Mutations in a nanobody against a putative lipoprotein from Laribacter hongkongensis

Target, the putative lipoprotein or possibly one domain of it: MPKNIKPVNFLPAILLAICAFHVQQAHALCTLACSCSVSVTSVAFGTYNVFSPTPLTGTGSVDVSCGGVAGLLVPYDIAISAGAYPQTGVSTRRMANGSNMMAYSLYTNATRSIIWGDGTEGSQKISDSLTLVLLGNVSRSYPVYGSIPAGQMLTPGSYSDTPTVTLTYY

Starting nanobody binder, numbered sequentially along the chain: QVQLQESGGGLVQPGGSLRLSCAASGTLSSIKEVGWYRQAPGKERELVASISIRGNAAYAESVEGRFTISRDNVKNTLYLQMNSLKPEDTAMYYCRDSDSRSWGQGTQVTVSS

Predicted structure:
Amino acid sequence: MPKNIKPVNFLPAILLAICAFHVQQAHALCTLACSCSVSVTSVAFGTYNVFSPTPLTGTGSVDVSCGGVAGLLVPYDIAISAGAYPQTGVSTRRMANGSNMMAYSLYTNATRSIIWGDGTEGSQKISDSLTLVLLGNVSRSYPVYGSIPAGQMLTPGSYSDTPTVTLTYY
Amino acid sequence: QVQLQESGGGLVQPGGSLRLSCAASGTLSSIKEVGWYRQAPGKERELVASISIRGNAAYAESVEGRFTISRDNVKNTLYLQMNSLKPEDTAMYYCRDSDSRSWGQGTQVTVSS
């Protein structure tokens, strides 16, 4: 009997990575004089190529919007948690696909050298301020610079994490 | 105290663009917040856009998406790129350190057909 040779169907394996954010606010002394909120844009890294020799980068954003007494200067801090799957904390963030883990990092700067975190493990919060206007809100935007190191051998699928962005204003 | 001088205003049609400049006598990067303010006839001065000491921009809702503030630390100059200008953007524009108690003469922006 002749042997039947079946063609092997290769569907391209896609490794998709996204870092979405959960937002949290901590009010301080200006509750009657100001109100701040935060909104976020996810870091969508796109497709991770396990054979690429270079890191996969992406950019999200954290936007702070404040309103209240015109002319008031509102100082604040912005922290990002370690997410759901860190090894040790903010310096060892991972995205998950089930039990499969992909290491990644979030940075405050475009050269990706200062970890955006909570002040632990050598990370920094962002500390800044807004001057309020008479009508409506004023907003300031902070790019979130993400990086997924090259050379990770990963199971295909969707990898994600949802760190918490915490705004504390005073 | 840093001295700031505005320039670049003018007359423009709706939908047009202008770029304002603010020359500084001192170091802009040492200022906690520096920005552009405007005052329309019969209205209070209001913040339009600012840059914090970190270099991150803030915008009032009325101009977000149309105006872009930038800082050149080498030239020690603050810019406001104004696109898609509307008649309601007509005002005297000032650059100012958030800690300053005085205003310069400003630069007039007039948007009319």

All structures and binding changes described here are computed predictions, and none has been measured.

Trial 1. The mutation is A57T, made in the starting design, which serves as the parent (the best design so far). Binder Ala57 lies in CDR2, where its backbone hydrogen-bonds to the backbone of Ser141 in a target strand. A57T is predicted to weaken binding greatly. The variant has no reliable pose on the target, so there are no new contacts to read. Threonine can make the same backbone bond as alanine, and the known contacts do not explain the loss. The parent keeps Ala57.

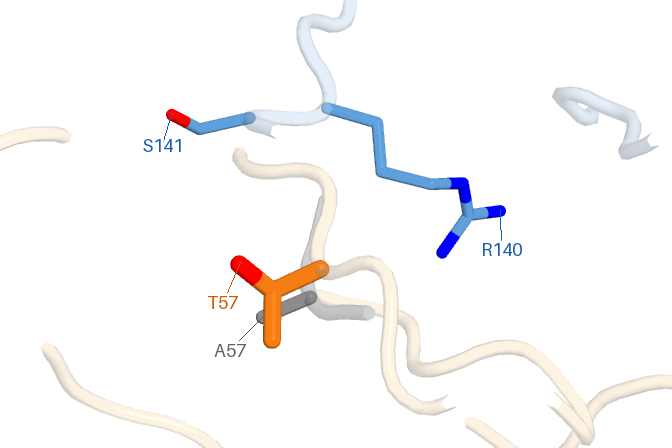
A57T near target Arg140 and Ser141, with the variant laid onto the parent's pose; in close-ups the old side chain is gray, the new one orange and the target's residues blue. The close-ups each come from a single predicted structure, whose polar contacts are dashed; some don't hold up in repeat predictions, and the text doesn't count them.

Trial 2. E33Y changes binder Glu33 in CDR1, which forms a salt bridge with target Arg140 and a hydrogen bond with target Thr131. Set against the parent, the E33Y variant is predicted to be a far weaker binder. It cannot be placed on the target with confidence. Tyrosine is neutral and cannot replace the salt bridge, so losing the negative charge beside Arg140 is a likely cause, though the bulk of the ring may contribute. Glu33 stays.

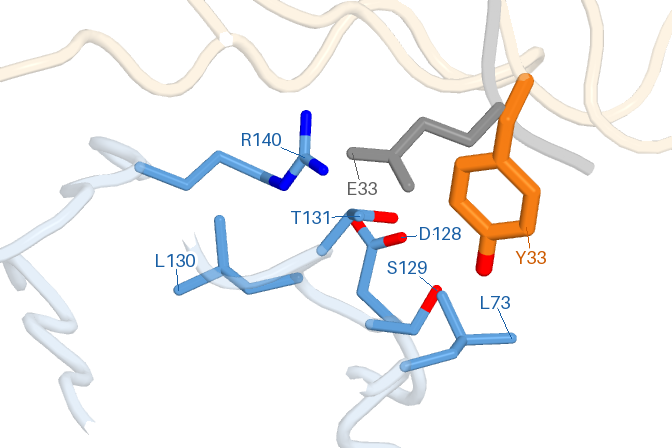
E33Y superimposed on the parent's pose, with target Leu73, Asp128, Ser129, Leu130, Thr131 and Arg140.

Trial 3. Y59R changes binder Tyr59 in CDR2, whose contact with the target is a backbone-to-backbone hydrogen bond with Ser139. Introduced into the parent, Y59R produces a clear gain in predicted binding. Arg59 keeps the backbone bond, while also packing against Ser139, hydrogen-bonding to target Ser141 and forming a salt bridge with target Asp63. The gain probably comes from putting the side chain to use, since arginine is long enough to lie across the strand and deliver a positive charge to Asp63. There are apparent costs elsewhere: binder Ser52 loses its hydrogen bond to target Asp128, binder Arg54 comes away from target Ile126, and binder Glu33 now sits close to the like charge of Asp128. The Y59R variant becomes the parent.

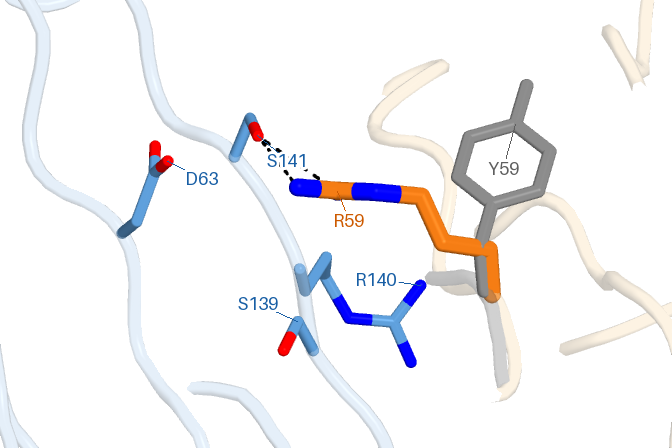
Y59R with target Asp63, Ser139, Arg140 and Ser141.

Trial 4. S52N changes binder Ser52 in CDR2, which in the current parent only grazes target Asp128 and Arg140. What S52N does is boost predicted binding by a large margin. Asn52 hydrogen-bonds to Asp128 and packs against Arg140. Asparagine reaches a little farther than serine and its amide is a good donor to a carboxylate, which likely lets it engage both target residues from one position. Binder Asn56 gives up a hydrogen bond to the backbone of target Ser141, evidently an affordable loss. S52N is carried forward, and the parent now holds both Asn52 and Arg59.

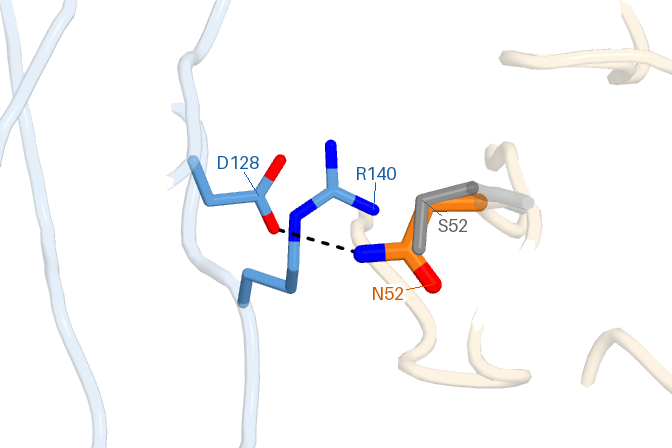
S52N with target Asp128 and Arg140.

Trial 5. E33Q replaces the carboxylate of binder Glu33 with an amide. In this parent, Glu33 is salt-bridged to target Arg140 but also lies near the negative charge of target Asp128. Given E33Q, the variant is expected to fall far short of the parent in binding the target. No dependable pose emerges. Glutamine is nearly the size and shape of glutamate, so this result points to charge more directly than the tyrosine result does. The attraction to Arg140 appears to be worth much more than any relief from repulsion by Asp128. The parent is unchanged.

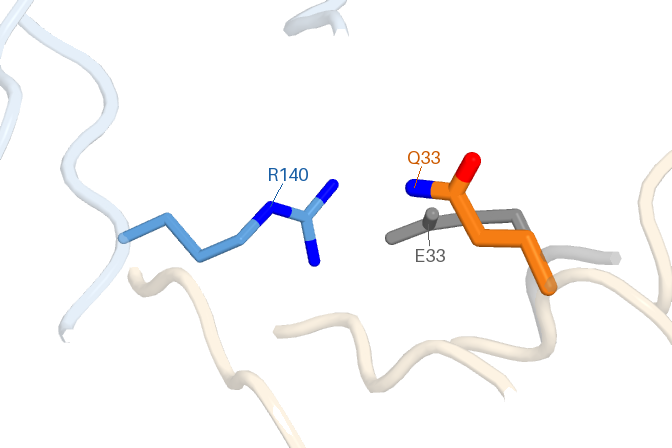
E33Q overlaid on the parent's pose, with target Arg140.

Trial 6. A58T enlarges binder Ala58, a CDR2 residue that packs against target Arg140. The computed effect of A58T on binding is strongly unfavorable. The bound arrangement of the variant is too uncertain to describe. Ala58 lies between binder residues 57 and 59, whose backbones pair with the target strand, so its methyl group is probably held close to the target. A branched, partly polar side chain may not fit in that space. Ala58 is retained.

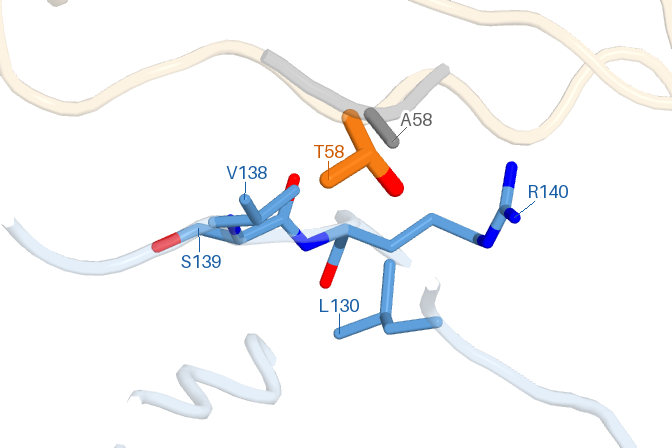
A58T placed on the parent's pose, with target Leu130, Val138, Ser139 and Arg140.

Trial 7. I51M swaps binder Ile51 in CDR2, which makes only glancing contact with target Arg140, for an unbranched hydrophobic residue. I51M leaves predicted binding essentially unchanged. Met51 is just as marginal to the interface, again only brushing Arg140. Neither side chain seems to offer the target much, which would explain why the exchange matters so little. The parent keeps Ile51.

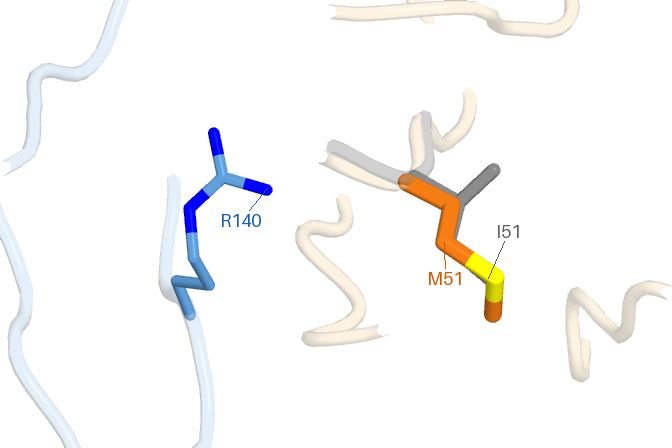
I51M with target Arg140.

Trial 8. A57T is tried again, this time in the parent carrying Asn52 and Arg59. Binder Ala57 still hydrogen-bonds through its backbone to the backbone of target Ser141. Set against this parent, the A57T variant is predicted to be a roughly equivalent binder. Thr57 preserves the backbone bond and adds no contact. The contrast with trial 1 shows that the same mutation can fare differently in different backgrounds. The improved interface may absorb a disturbance that the starting one could not, although the contacts do not establish this. The mutation is not carried forward.

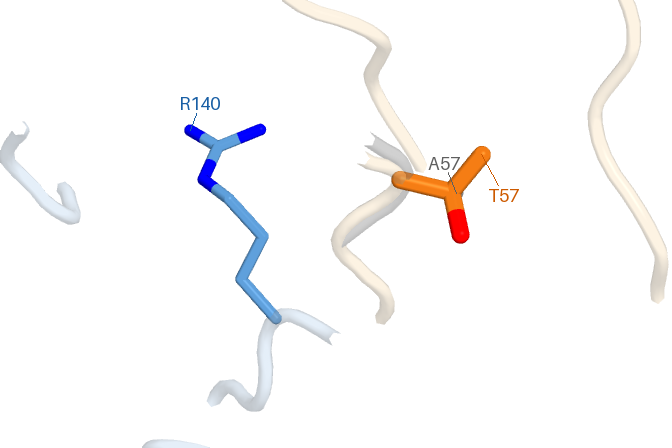
A57T with target Arg140.

Trial 9. N56S shortens binder Asn56 in CDR2, which packs against target Arg140 and Tyr142 and makes a backbone hydrogen bond to Arg140. Introduced into the parent, N56S produces a large loss in predicted binding. Ser56 keeps the bond to Arg140 and gains one to target Asp128, but it no longer packs against Arg140 or Tyr142. The effects spread, as binder Asn52 loses its packing on Arg140 and binder Ala57 loses its backbone bond to target Ser141. New hydrogen bonds from binder Arg59 and Glu64 to target Ser139 do not compensate, nor does the easing of the like-charge contact between binder Glu33 and Asp128. Asparagine probably fills a space that helps seat CDR2 along the strand, and serine seems too small to do so. Asn56 stays.

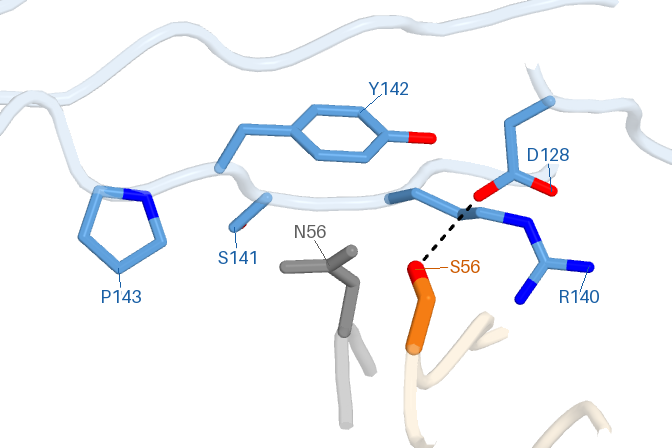
N56S with target Asp128, Arg140, Ser141, Tyr142 and Pro143.

Trial 10. N52W puts an indole ring in place of binder Asn52, which hydrogen-bonds to target Asp128 and packs against target Arg140. What N52W does is sharply reduce predicted binding. The variant has no trustworthy pose. Tryptophan can stack against arginine where space allows, but here it is probably too large to sit between the two target residues and keep the bond to Asp128. The parent keeps Asn52.

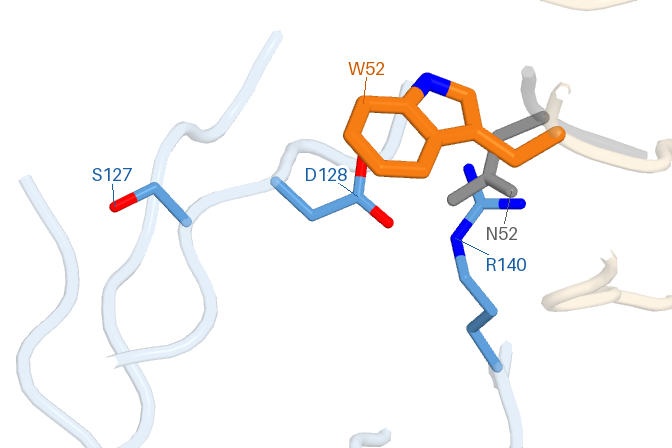
N52W laid onto the parent's pose, with target Ser127, Asp128 and Arg140.

Trial 11. N52Y replaces the same binder Asn52, and its contacts with target Asp128 and Arg140, with an aromatic residue bearing a hydroxyl. Given N52Y, the variant is expected to bind the target far less well than the parent. Again its position on the target is unresolved. The hydroxyl can donate a hydrogen bond, but it lies much farther from the backbone than the amide of asparagine. Together with the tryptophan result, this suggests that the donor must come on a compact side chain. The mutation is dropped.

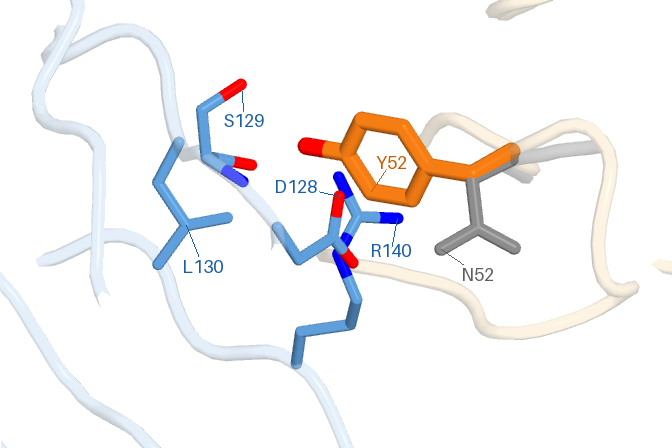
N52Y superimposed on the parent's pose, with target Asp128, Ser129, Leu130 and Arg140.

Trial 12. E33F places a nonpolar ring at binder Glu33, the salt-bridge partner of target Arg140 and a close neighbor of target Asp128. The modelled effect of E33F on binding is heavily unfavorable. No convincing complex is obtained. Tyrosine, glutamine and phenylalanine differ in size and polarity, yet all lack a negative charge and all fare badly. The simplest inference is that the interface depends on an acid paired with Arg140. Glu33 remains.

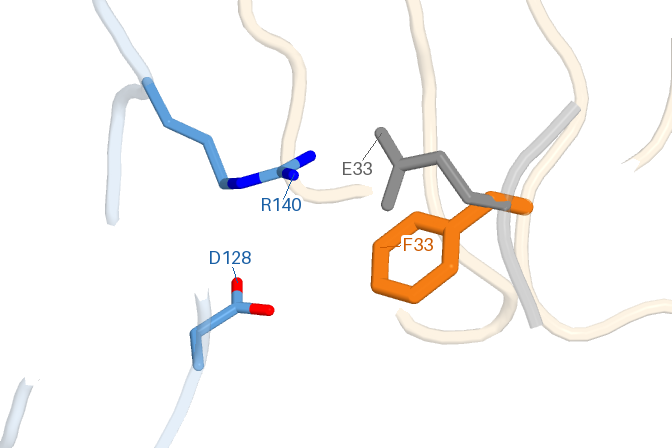
E33F overlaid on the parent's pose, with target Asp128 and Arg140.

Trial 13. A58P introduces proline at binder Ala58, which rests against target Arg140. A58P is predicted to weaken binding severely. The variant cannot be docked with any certainty. Proline adds bulk, removes the backbone NH and restricts the chain in the middle of the segment that pairs with the target strand. Since threonine is also poorly tolerated, limited room is a plausible shared cause, with backbone distortion a possible extra cost for proline. The parent keeps Ala58.

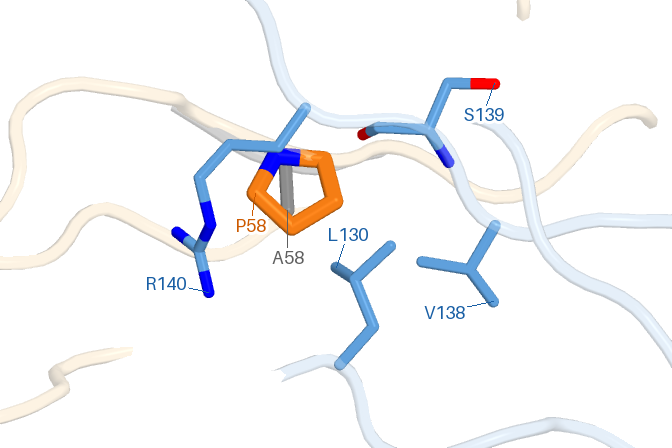
A58P placed on the parent's pose, with target Leu130, Val138, Ser139 and Arg140.

Trial 14. N56Q lengthens binder Asn56 by a methylene group while keeping its amide. Asn56 packs against target Arg140 and Tyr142 and has a backbone hydrogen bond to Arg140. Set against the parent, the N56Q variant is predicted to be a weaker binder, though the drop is smaller than with serine. Gln56 keeps all of those contacts, but binder Ala57 and Arg59 both lose their hydrogen bonds to target Ser141. The longer side chain may nudge the neighboring segment away from the strand. Both the shorter and the longer replacement break the Ala57 backbone bond, which suggests that the length of asparagine matters for alignment. Asn56 is retained.

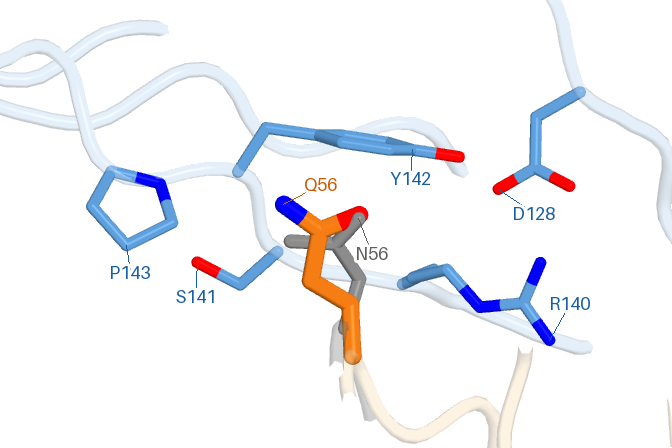
N56Q with target Asp128, Arg140, Ser141, Tyr142 and Pro143.

Trial 15. N52L exchanges binder Asn52, hydrogen-bonded to target Asp128 and packed against target Arg140, for a nonpolar residue of similar shape. Introduced into the parent, N52L produces a large loss in computed binding. Leu52 still packs against Arg140 but cannot hydrogen-bond to Asp128, and binder Asn56 loses its backbone bond to Arg140. Binder Glu33 is no longer close to Asp128, and hydrogen bonds appear from binder Ser50 to Arg140, Asn56 to the backbone of target Ser141, and Arg59 to target Ser139, but these changes do not offset the loss. A suitable size is apparently not enough at position 52, which also seems to need a polar group that reaches Asp128. The parent keeps Asn52.

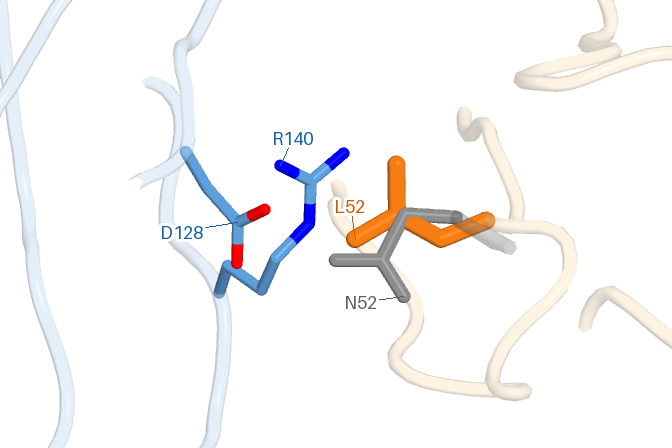
N52L with target Asp128 and Arg140.

The best design overall is the one from trial 4, carrying S52N and Y59R. It is predicted to bind far better than the starting nanobody, and its interface is modelled with confidence.

Final sequence: QVQLQESGGGLVQPGGSLRLSCAASGTLSSIKEVGWYRQAPGKERELVASINIRGNAARAESVEGRFTISRDNVKNTLYLQMNSLKPEDTAMYYCRDSDSRSWGQGTQVTVSS

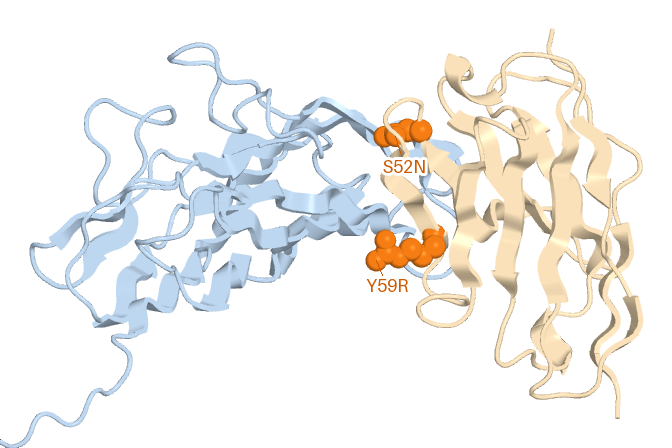
The whole final complex, with the target in pale blue, the binder in pale orange and the side chains changed by S52N and Y59R as orange spheres.

The predictions favor a binder that pairs its CDR2 backbone with the target strand at Ser139 and Ser141, through binder positions 59 and 57, and surrounds target Arg140 with closely fitted side chains. Around that arginine they favor glutamate at binder position 33 for the salt bridge, a compact asparagine at 52 that also hydrogen-bonds to target Asp128, asparagine at 56 that also packs against target Tyr142, and a small alanine at 58. At 59 they favor arginine, whose long, positive side chain can reach target Asp63. Further contacts come from binder Arg54 to the backbone of target Ser127, and from framework residues Leu47 to target Val133 and Glu61 to target Gly136 and Asn137, but these positions are not varied and their preferences are unknown.

The predictions argue against removing the charge at binder position 33, even with Asp128 nearby, and against aromatic or purely hydrophobic residues at 52, a shorter or longer residue at 56, and threonine or proline at 58. Methionine at 51 offers no predicted gain, and threonine at 57 is tolerated only in the improved background. Extra hydrogen bonds elsewhere are not expected to make up for disturbing the fit around target Arg140 or the pairing with its strand.